# Swap by swap: an antibody Fv against an acyl carrier protein

The target was an acyl carrier protein from Burkholderiales.

Target sequence: MSNKERYDQVFEKCFSVQPGVLDEKFVYNCIPAWDSVGHMGLIAALEEEFDIMMDTEDIIEFGSYTVGIEKLKKYGVDISA

Starting Fv, with its heavy chain (HC) and light chain (LC) each numbered sequentially: VH: QVQLVQSGAEVKKPGSSVKVSCKASGGPFTVIYDSWVRQAPGQGLEWMGWIFPIIGKTNYAQKFQGRVIITADESSNTAYMELNSLKSEDTAVYYCAKLVRPKPENPGSPQYNSTIIWGQGTMVTVSS VL: DIVLTQTPLSLPVSLGDQASISCRSSQSVDLSDVFNEFHWYLQKPGQSPKLLIYKISNRESGVPDRFSGSGSGTDFTLKISRVEAEDLGVYFCSQLYGFLGLTFGAGTKLELK

The two are predicted to dock like this:
């Protein structure tokens, strides 16, 4: 699978969302499942999927689907379409 | 129901260390963070630090940086707080507080909301 | 560092009174921020603190509806519409902000006149 497919699958599994909702409007707290608890689950799943350890600043600044794509570049994960 | 049980009271001499445990029980759940808060006699609540077990991150309040170590054992649902180089000013009740999410009993069951649960507290007395 | 300022620090009441406790934060609460949350706790004499109101205005399970939380930005209020004896104790506001952790207000002691 591509890195984008892997990234999208993590989001879809964590939040039980349909394909196609993942865009620049998919942000923290946009659905009830993406709260502080869901956020930590998302980060843990991304760290496991890509075998990375995000620093605390990046975890807090990970406020949206698209911001996450930019953050992962720092860790050598290129999601770009 | 999730319940937190902390280890028993301790009396320590200045310069020594204390390690307090906090075990969660009461059904299947996920622990999001373990937080440690102390309360000196007649005083308010003072946050010491926390651990997020599912991502392995810790952070400590600046006042305790270098003296406190917080760990978690996910297999036993137990968190630990160790405070080193004890002083008389460290005499306090030490609380653990966990943010937990109960797991659904059956697939398709209503999802349970997260909650913050506190332990009963552990009195640590530091005296010469 | 985040500072939470609670007022009053002591609130003498008669049973049946309405009570109002204020908390002001040096850091705005914005629910769009990851890990920027504001809560209220009650600590009864001889007990550990217990979550009362989470995310500004939501009552924890088992909390009577005479308790209400409100506010936005930096200014928050806890109200008790009719104080009962079981409500006596110390109320703490708290803010979770990023990985800086938790900050607590100094507490408001609700006590009988």
């Amino acid at each position: 699978m591509s890195n984008k497919e892997r990234y999208d699958q993590v989001f879809e599994k964590c939040f039980s969302v349909q394909p196609g909702v993942l865009d620049e409007k998919f942000v923290y707290n946009c659905i009830p499942a993406w709260d502080s608890v869901g956020h930590m689950g998302l980060i843990a799943a991304l760290e496991e999927e890509f075998d990375i350890m995000m620093d605390t600043e990046d975890i807090i600044e990970f406020g949206s689907y698209t911001v996450g794509i930019e953050k992962l570049k720092k860790y050598g994960v290129d999601i770009s379409a | 129901q999730v319940q937190l049980v902390q280890s028993g009271a301790e009396v320590k001499k200045p310069g020594s260390s204390v390690k307090v445990s906090c075990k969660a029980s009461g059904g299947p759940f996920t622990v999001i963070y373990d937080s440690w808060v102390r309360q000196a006699p007649g005083q308010g609540l003072e946050w010491m630090g926390w651990i997020f077990p599912i991502i392995g991150k810790t952070n400590y309040a600046q006042k305790f940086q270098g003296r406190v170590i917080i760990t978690a054992d996910e297999s036993s649902n137990t968190a630990y707080m160790e405070l080193n180089s004890l002083k008389s000013e460290d005499t306090a009740v030490y609380y653990c507080a966990k943010l937990v999410r109960p797991k659904p009993e059956n697939p398709g069951s209503p999802q349970y909301n997260s909650t913050i649960i506190w332990g009963q507290g552990t009195m640590v007395t530091v005296s010469s | 560092d985040i500072v939470l300022t609670q007022t009053p620090l002591s609130l003498p009441v008669s049973l049946g009174d309405q009570a109002s406790i204020s908390c002001r934060s040096s850091q705005s609460v914005d629910l769009s921020d990851v890990f920027n949350e504001f809560h209220w706790y009650l600590q009864k004499p001889g007990q550990s603190p217990k979550l009362l109101i989470y995310k500004i205005s939501n009552r924890e399970s088992g909390v009577p509806d005479r308790f209400s939380g409100s506010g936005s930005g930096t200014d928050f209020t806890l109200k008790i519409s009719r104080v009962e004896a079981e409500d006596l104790g110390v109320y703490f506001c708290s803010q979770l902000y990023g990985f800086l952790g938790l900050t607590f207000g100094a507490g408001t002691k609700l006590e009988l006149k």

Every structure and every gain or loss in binding described here was a computational prediction, and none was checked by experiment.

## Step 1: F to R at LC position 35

Swapping F to R at position 35 of the LC made the modelled interaction far weaker than in the starting design. The original ring, in CDR-L1, had rested against target S36, M40 and I60. With arginine there, the complex could not be modelled with confidence. A charged group was probably a poor match for this largely nonpolar patch, where it would shed water for little return. The starting design remained the current lead.

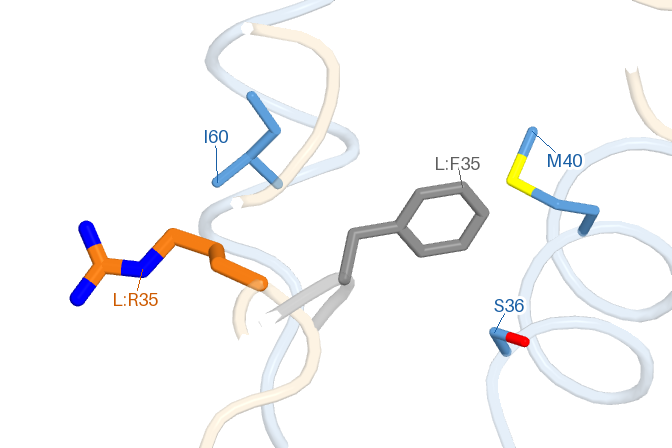
F to R at LC position 35, with the old side chain in gray, the new one in orange, and target S36, M40 and I60 in blue. In every panel, a dashed line is a polar contact in that particular model; the text counts only contacts that most of the models share.

## Step 2: F to T at HC position 52

The variant with F to T at position 52 of the HC underperformed the current lead in silico and was dropped. This CDR-H2 residue touched target M40 both before and after the swap. Elsewhere, LC F99 picked up target M40, while LC F35 lost target I60. The small, partly polar threonine likely covered the methionine less well than a broad aromatic ring had.

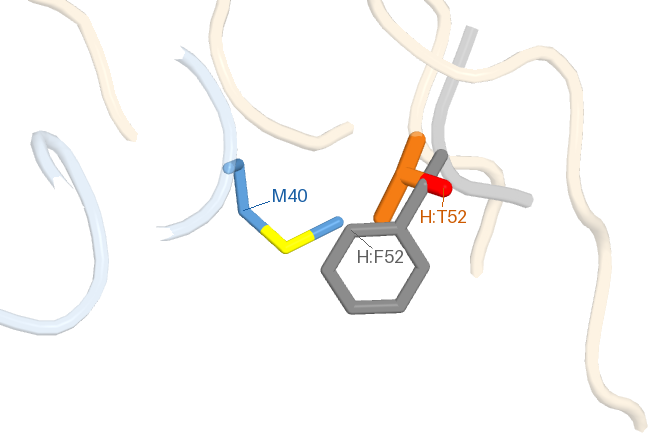
F to T at HC position 52, beside target M40.

## Step 3: R to F at HC position 101

The modelled interaction weakened with R to F at position 101 of the HC, in CDR-H3. Both side chains lay against target V37, but in the variant HC I54 no longer reached target M40. Phenylalanine looks like a natural partner for valine, so the local contact did not explain the result. The rigid ring may have disturbed the fit nearby, and the arginine was kept.

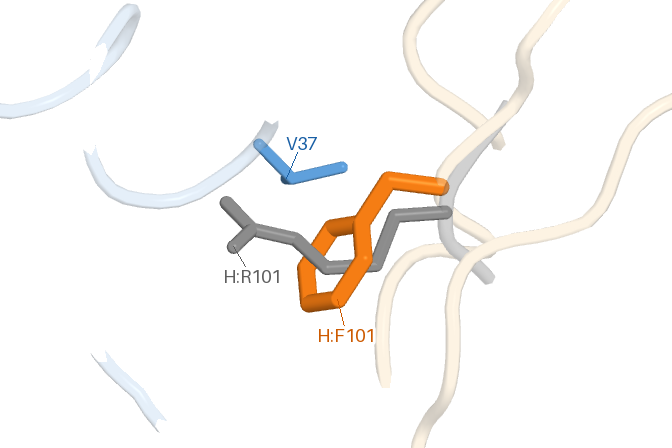
R to F at HC position 101, next to target V37.

## Step 4: E to S at LC position 37

With E to S at position 37 of the LC, the design underperformed by a wide margin in silico. The CDR-L1 glutamate had formed a hydrogen bond with target S36, and the variant had no reliable binding geometry. Serine can also form hydrogen bonds, but it is shorter and uncharged, so it probably could not stand in for the carboxylate. The swap was discarded.

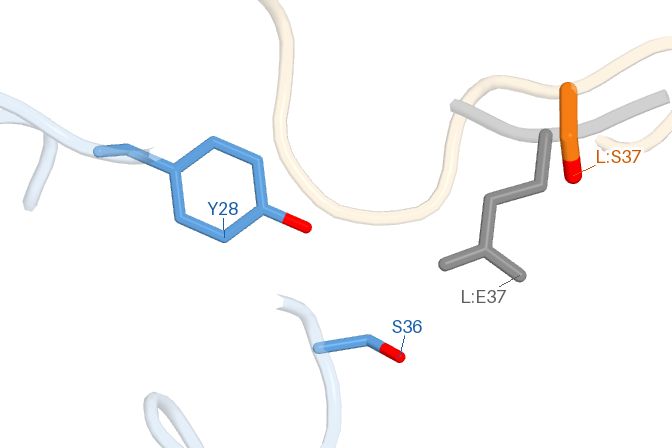
E to S at LC position 37, with target Y28 and S36.

## Step 5: E to H at LC position 37

Changing E to H at position 37 of the LC left the modelled interaction much weaker than the current lead's. The antibody's placement became uncertain, so no replacement for the bond to target S36 could be identified. Histidine reaches farther than serine, yet its mostly neutral ring has strict geometric demands. Polarity and extra length were apparently not enough, and the glutamate stayed.

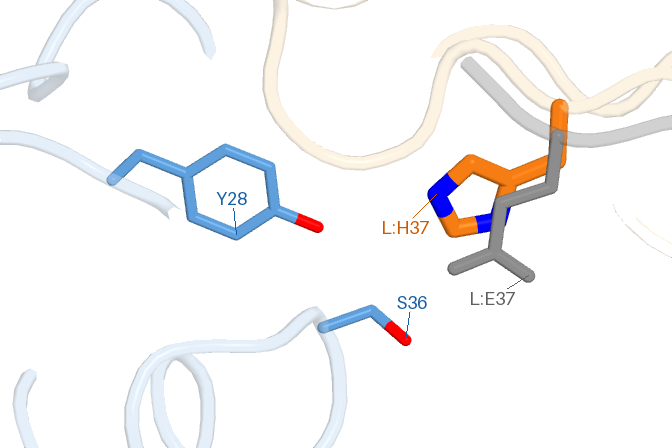
E to H at LC position 37, shown near target Y28 and S36.

## Step 6: I to K at HC position 55

An I to K swap at position 55 of the HC underperformed in silico and was not kept. The CDR-H2 isoleucine had nestled against target M40 and A44, whereas lysine only grazed target A44, E47 and E48. Target M40 also lost HC I54, though it gained LC F99. No salt bridge to the target's glutamates appeared, so the swap seems to have traded useful hydrophobic packing for mere proximity to opposite charges.

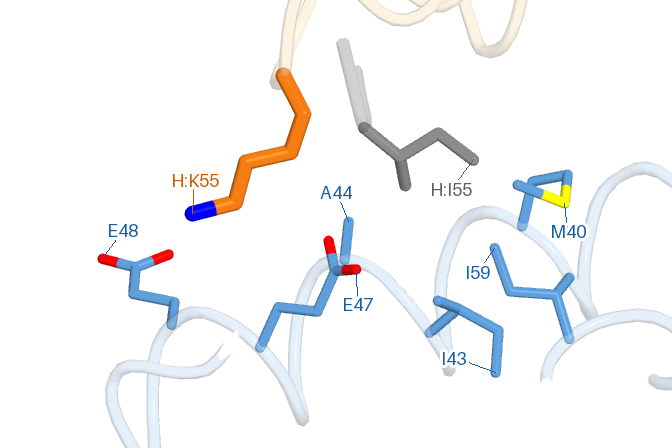
I to K at HC position 55, with target residues including M40, A44, E47 and E48.

## Step 7: V to R at LC position 34

The modelled interaction weakened sharply after V to R at position 34 of the LC. This CDR-L1 valine had sat among target Y28, H39 and I60, and the arginine variant yielded no trustworthy complex. A site lined by rings and an aliphatic side chain plausibly had trouble accommodating such a long, charged residue. The current lead was unchanged.

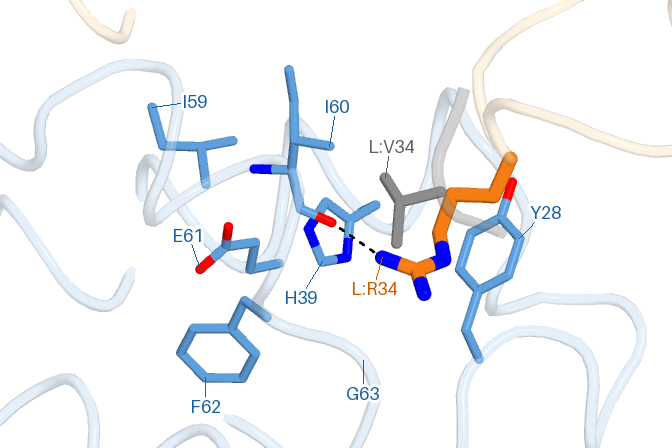
V to R at LC position 34, among target residues including Y28, H39 and I60.

## Step 8: F to H at LC position 99

Swapping F to H at position 99 of the LC gave a design that underperformed in silico. In CDR-L3, the phenylalanine had leaned on T56, I59 and I60 along a target helix. The variant could not be placed confidently, leaving its contacts unknown. Histidine preserves a flat ring but adds polar nitrogens, which probably suited the target's isoleucines less well. It was not adopted.

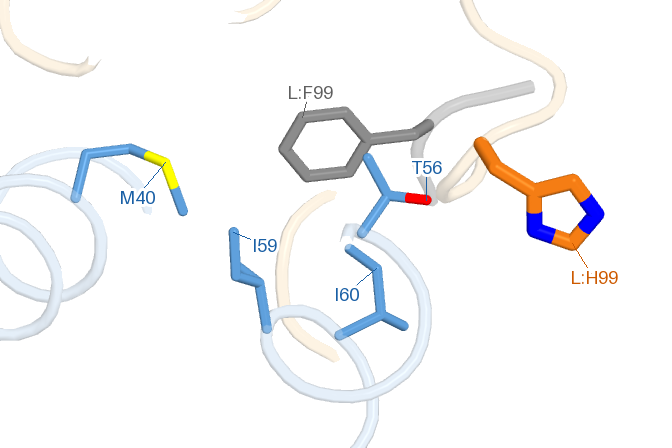
F to H at LC position 99, with the variant overlaid on the earlier design's pose beside target M40, T56, I59 and I60.

## Step 9: E to V at LC position 37

A far weaker modelled interaction followed E to V at position 37 of the LC, so the current lead stood. No dependable binding mode emerged, and a valine side chain has no way to reproduce the hydrogen bond to target S36. Together with the serine and histidine results, this suggested that the site depended on glutamate's combination of reach and a strong, charged acceptor.

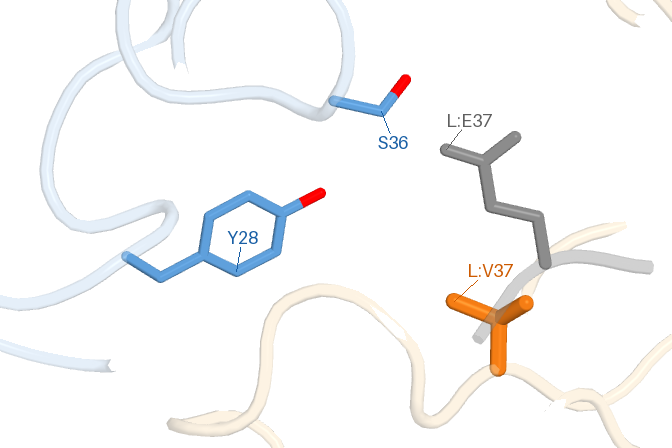
E to V at LC position 37, alongside target Y28 and S36.

## Step 10: K to E at HC position 57

Reversing a charge with K to E at position 57 of the HC weakened the modelled interaction. The CDR-H2 lysine had hydrogen-bonded to the backbone of target M54 and lain against target I59. The variant's arrangement was too uncertain to interpret. A carboxylate cannot donate a hydrogen bond as lysine does, and acidic target residues such as D55 may also have repelled it. The lysine was retained.

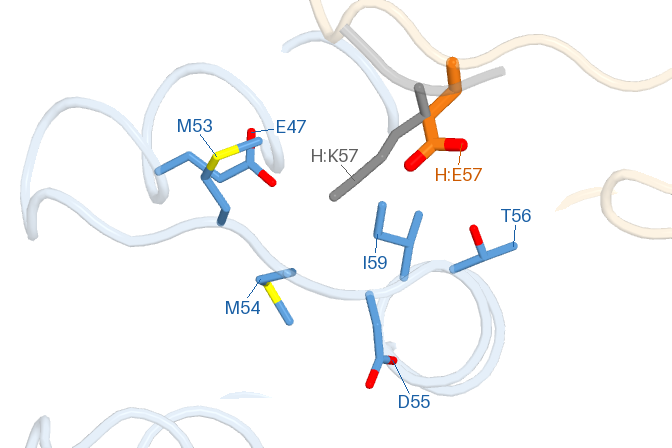
K to E at HC position 57, with target residues including E47, M54, D55 and I59.

## Step 11: S to W at LC position 32

The design carrying S to W at position 32 of the LC underperformed in silico and was set aside. This CDR-L1 serine had only brushed target Y28. A larger residue can sometimes turn such a marginal contact into a substantial one, but tryptophan gave no convincing model of the complex. Crowding or a shifted loop was possible, though the contacts did not reveal the cause.

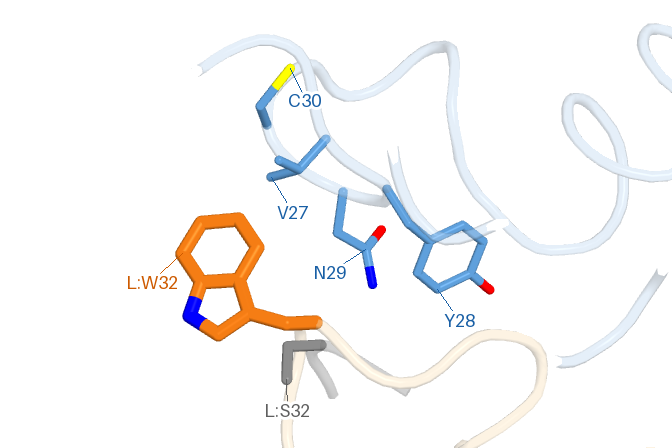
S to W at LC position 32, by target V27, Y28, N29 and C30.

## Step 12: K to A at HC position 57

Trimming K to A at position 57 of the HC made the modelled interaction weaker. Alanine kept no consistent contact with the target, giving up both the backbone bond to M54 and the packing against I59. In the same loop, HC I54 lost target M40 and HC I55 lost target A44. Since a neutral replacement also fell short, the lysine probably contributed through its own contacts and may have steadied CDR-H2. It stayed in place.

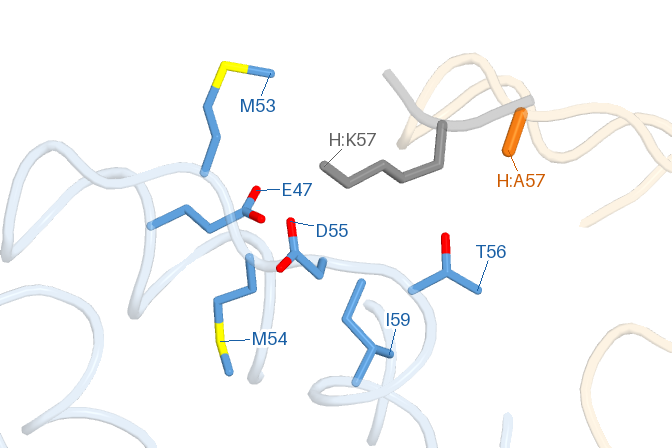
K to A at HC position 57, near target residues including M54, D55 and I59.

## Step 13: I to F at HC position 55

In silico, I to F at position 55 of the HC heavily underperformed the current lead. Where isoleucine had fitted against target M40 and A44, phenylalanine left the complex without a well-defined arrangement. Both residues are hydrophobic, so shape was the likelier problem. Read alongside the lysine result, this pointed to a preference for a compact nonpolar side chain, and isoleucine remained.

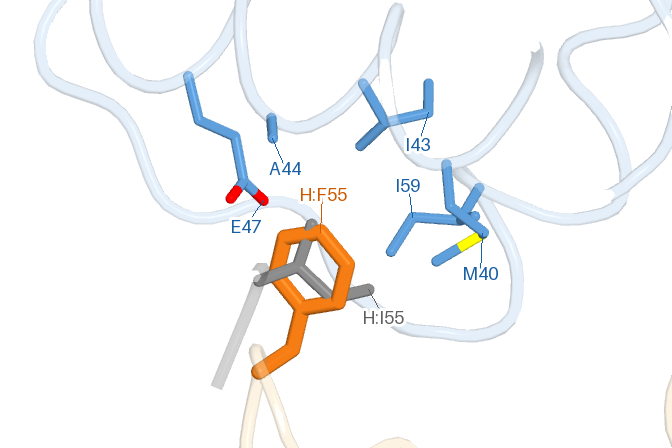
I to F at HC position 55, facing target residues including M40, I43 and A44.

## Step 14: F to N at LC position 99

With F to N at position 99 of the LC, the modelled interaction got weaker, and the swap was left behind. Asparagine held on to target I60 but lost T56 and I59. HC I54 also parted from target M40, and LC F35 from target I60. As with histidine, a smaller and more polar residue appeared to cover this greasy surface poorly.

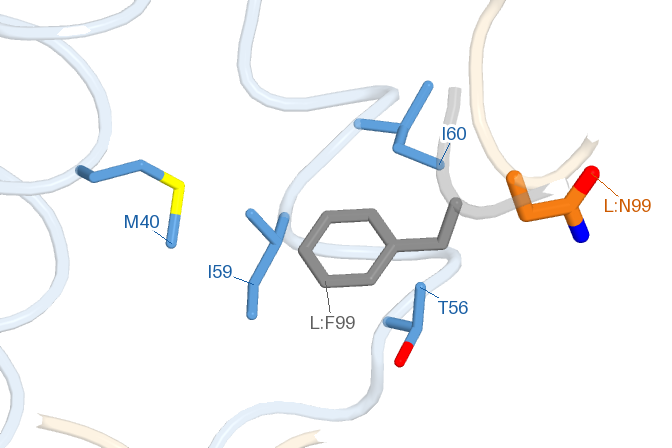
F to N at LC position 99, with target M40, T56, I59 and I60.

## Step 15: V to L at LC position 34

The V to L swap at position 34 of the LC outperformed the current lead in silico. Leucine preserved valine's contacts with target Y28, H39 and I60 and extended to S36 and M40. LC F99 also gained target M40, although HC K57 slipped off target I59 and LC F35 off target I60.

One extra carbon probably let the side chain fill space that valine had left open, without the charge and length of arginine. This variant became the current lead.

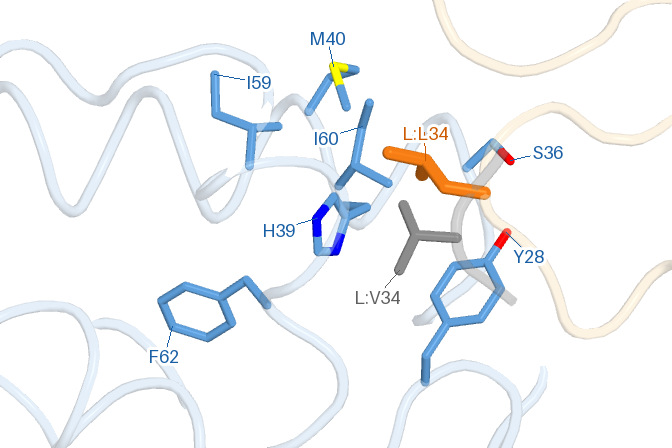
V to L at LC position 34, among target residues including Y28, S36, H39, M40 and I60.

## Step 16: F to L at LC position 99

Added to the design carrying LC L34, F to L at position 99 of the LC made the modelled interaction stronger and was carried forward. Leucine met the same target residues as phenylalanine had in that design, M40, T56, I59 and I60, while HC K57 regained target I59.

The unchanged partners at position 99 left the cause open. Unlike histidine and asparagine, leucine kept the site nonpolar, and its branched shape may have fitted the helix better than a flat ring. It was tried only alongside LC L34, so the benefit could depend on that swap.

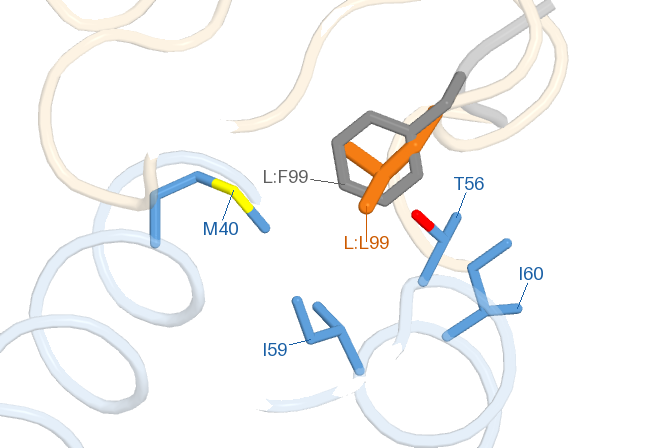
F to L at LC position 99, against target M40, T56, I59 and I60.

## The resulting design

The best design combined V to L at position 34 and F to L at position 99, both in the LC, with an unchanged HC. It far outperformed the starting design in silico, and its interface was predicted with confidence.

Final sequence: VH: QVQLVQSGAEVKKPGSSVKVSCKASGGPFTVIYDSWVRQAPGQGLEWMGWIFPIIGKTNYAQKFQGRVIITADESSNTAYMELNSLKSEDTAVYYCAKLVRPKPENPGSPQYNSTIIWGQGTMVTVSS VL: DIVLTQTPLSLPVSLGDQASISCRSSQSVDLSDLFNEFHWYLQKPGQSPKLLIYKISNRESGVPDRFSGSGSGTDFTLKISRVEAEDLGVYFCSQLYGLLGLTFGAGTKLELK

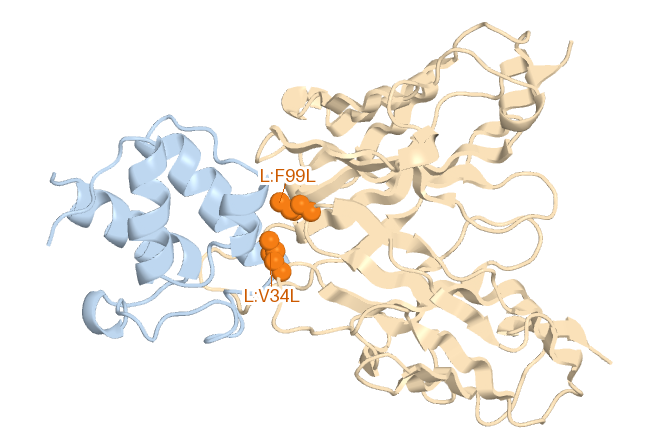
The whole final complex, with the target in pale blue, the binder in pale orange and the side chains that differ from the start as orange spheres.

## What this target wants from a binder

The predictions favored close nonpolar packing over the target's helices, around V37, M40, A44, I59 and I60. Leucine was the best residue tried at LC positions 34 and 99, and both leucines reached target M40, I59 and I60 in the final model. Phenylalanine was preferred to the alternatives tried at LC 35 and HC 52, and compact isoleucine at HC 55. HC I32, I54 and L99 completed the hydrophobic surface but were never varied.

Around that core, the models favored keeping LC E37 for its hydrogen bond to target S36, HC K57 for its bond to the backbone of target M54, and HC R101 against target V37. The salt bridge from LC K55 to target D35 and the backbone hydrogen bond from LC L31 to target N29 persisted, though their importance went untested.

The predictions argued against putting charged or polar residues at the hydrophobic positions, replacing the hydrogen-bonding side chains, or adding aromatic bulk at HC 55, HC 101 or LC 32. They favored modest changes of shape at positions that were already nonpolar and already in contact with the target.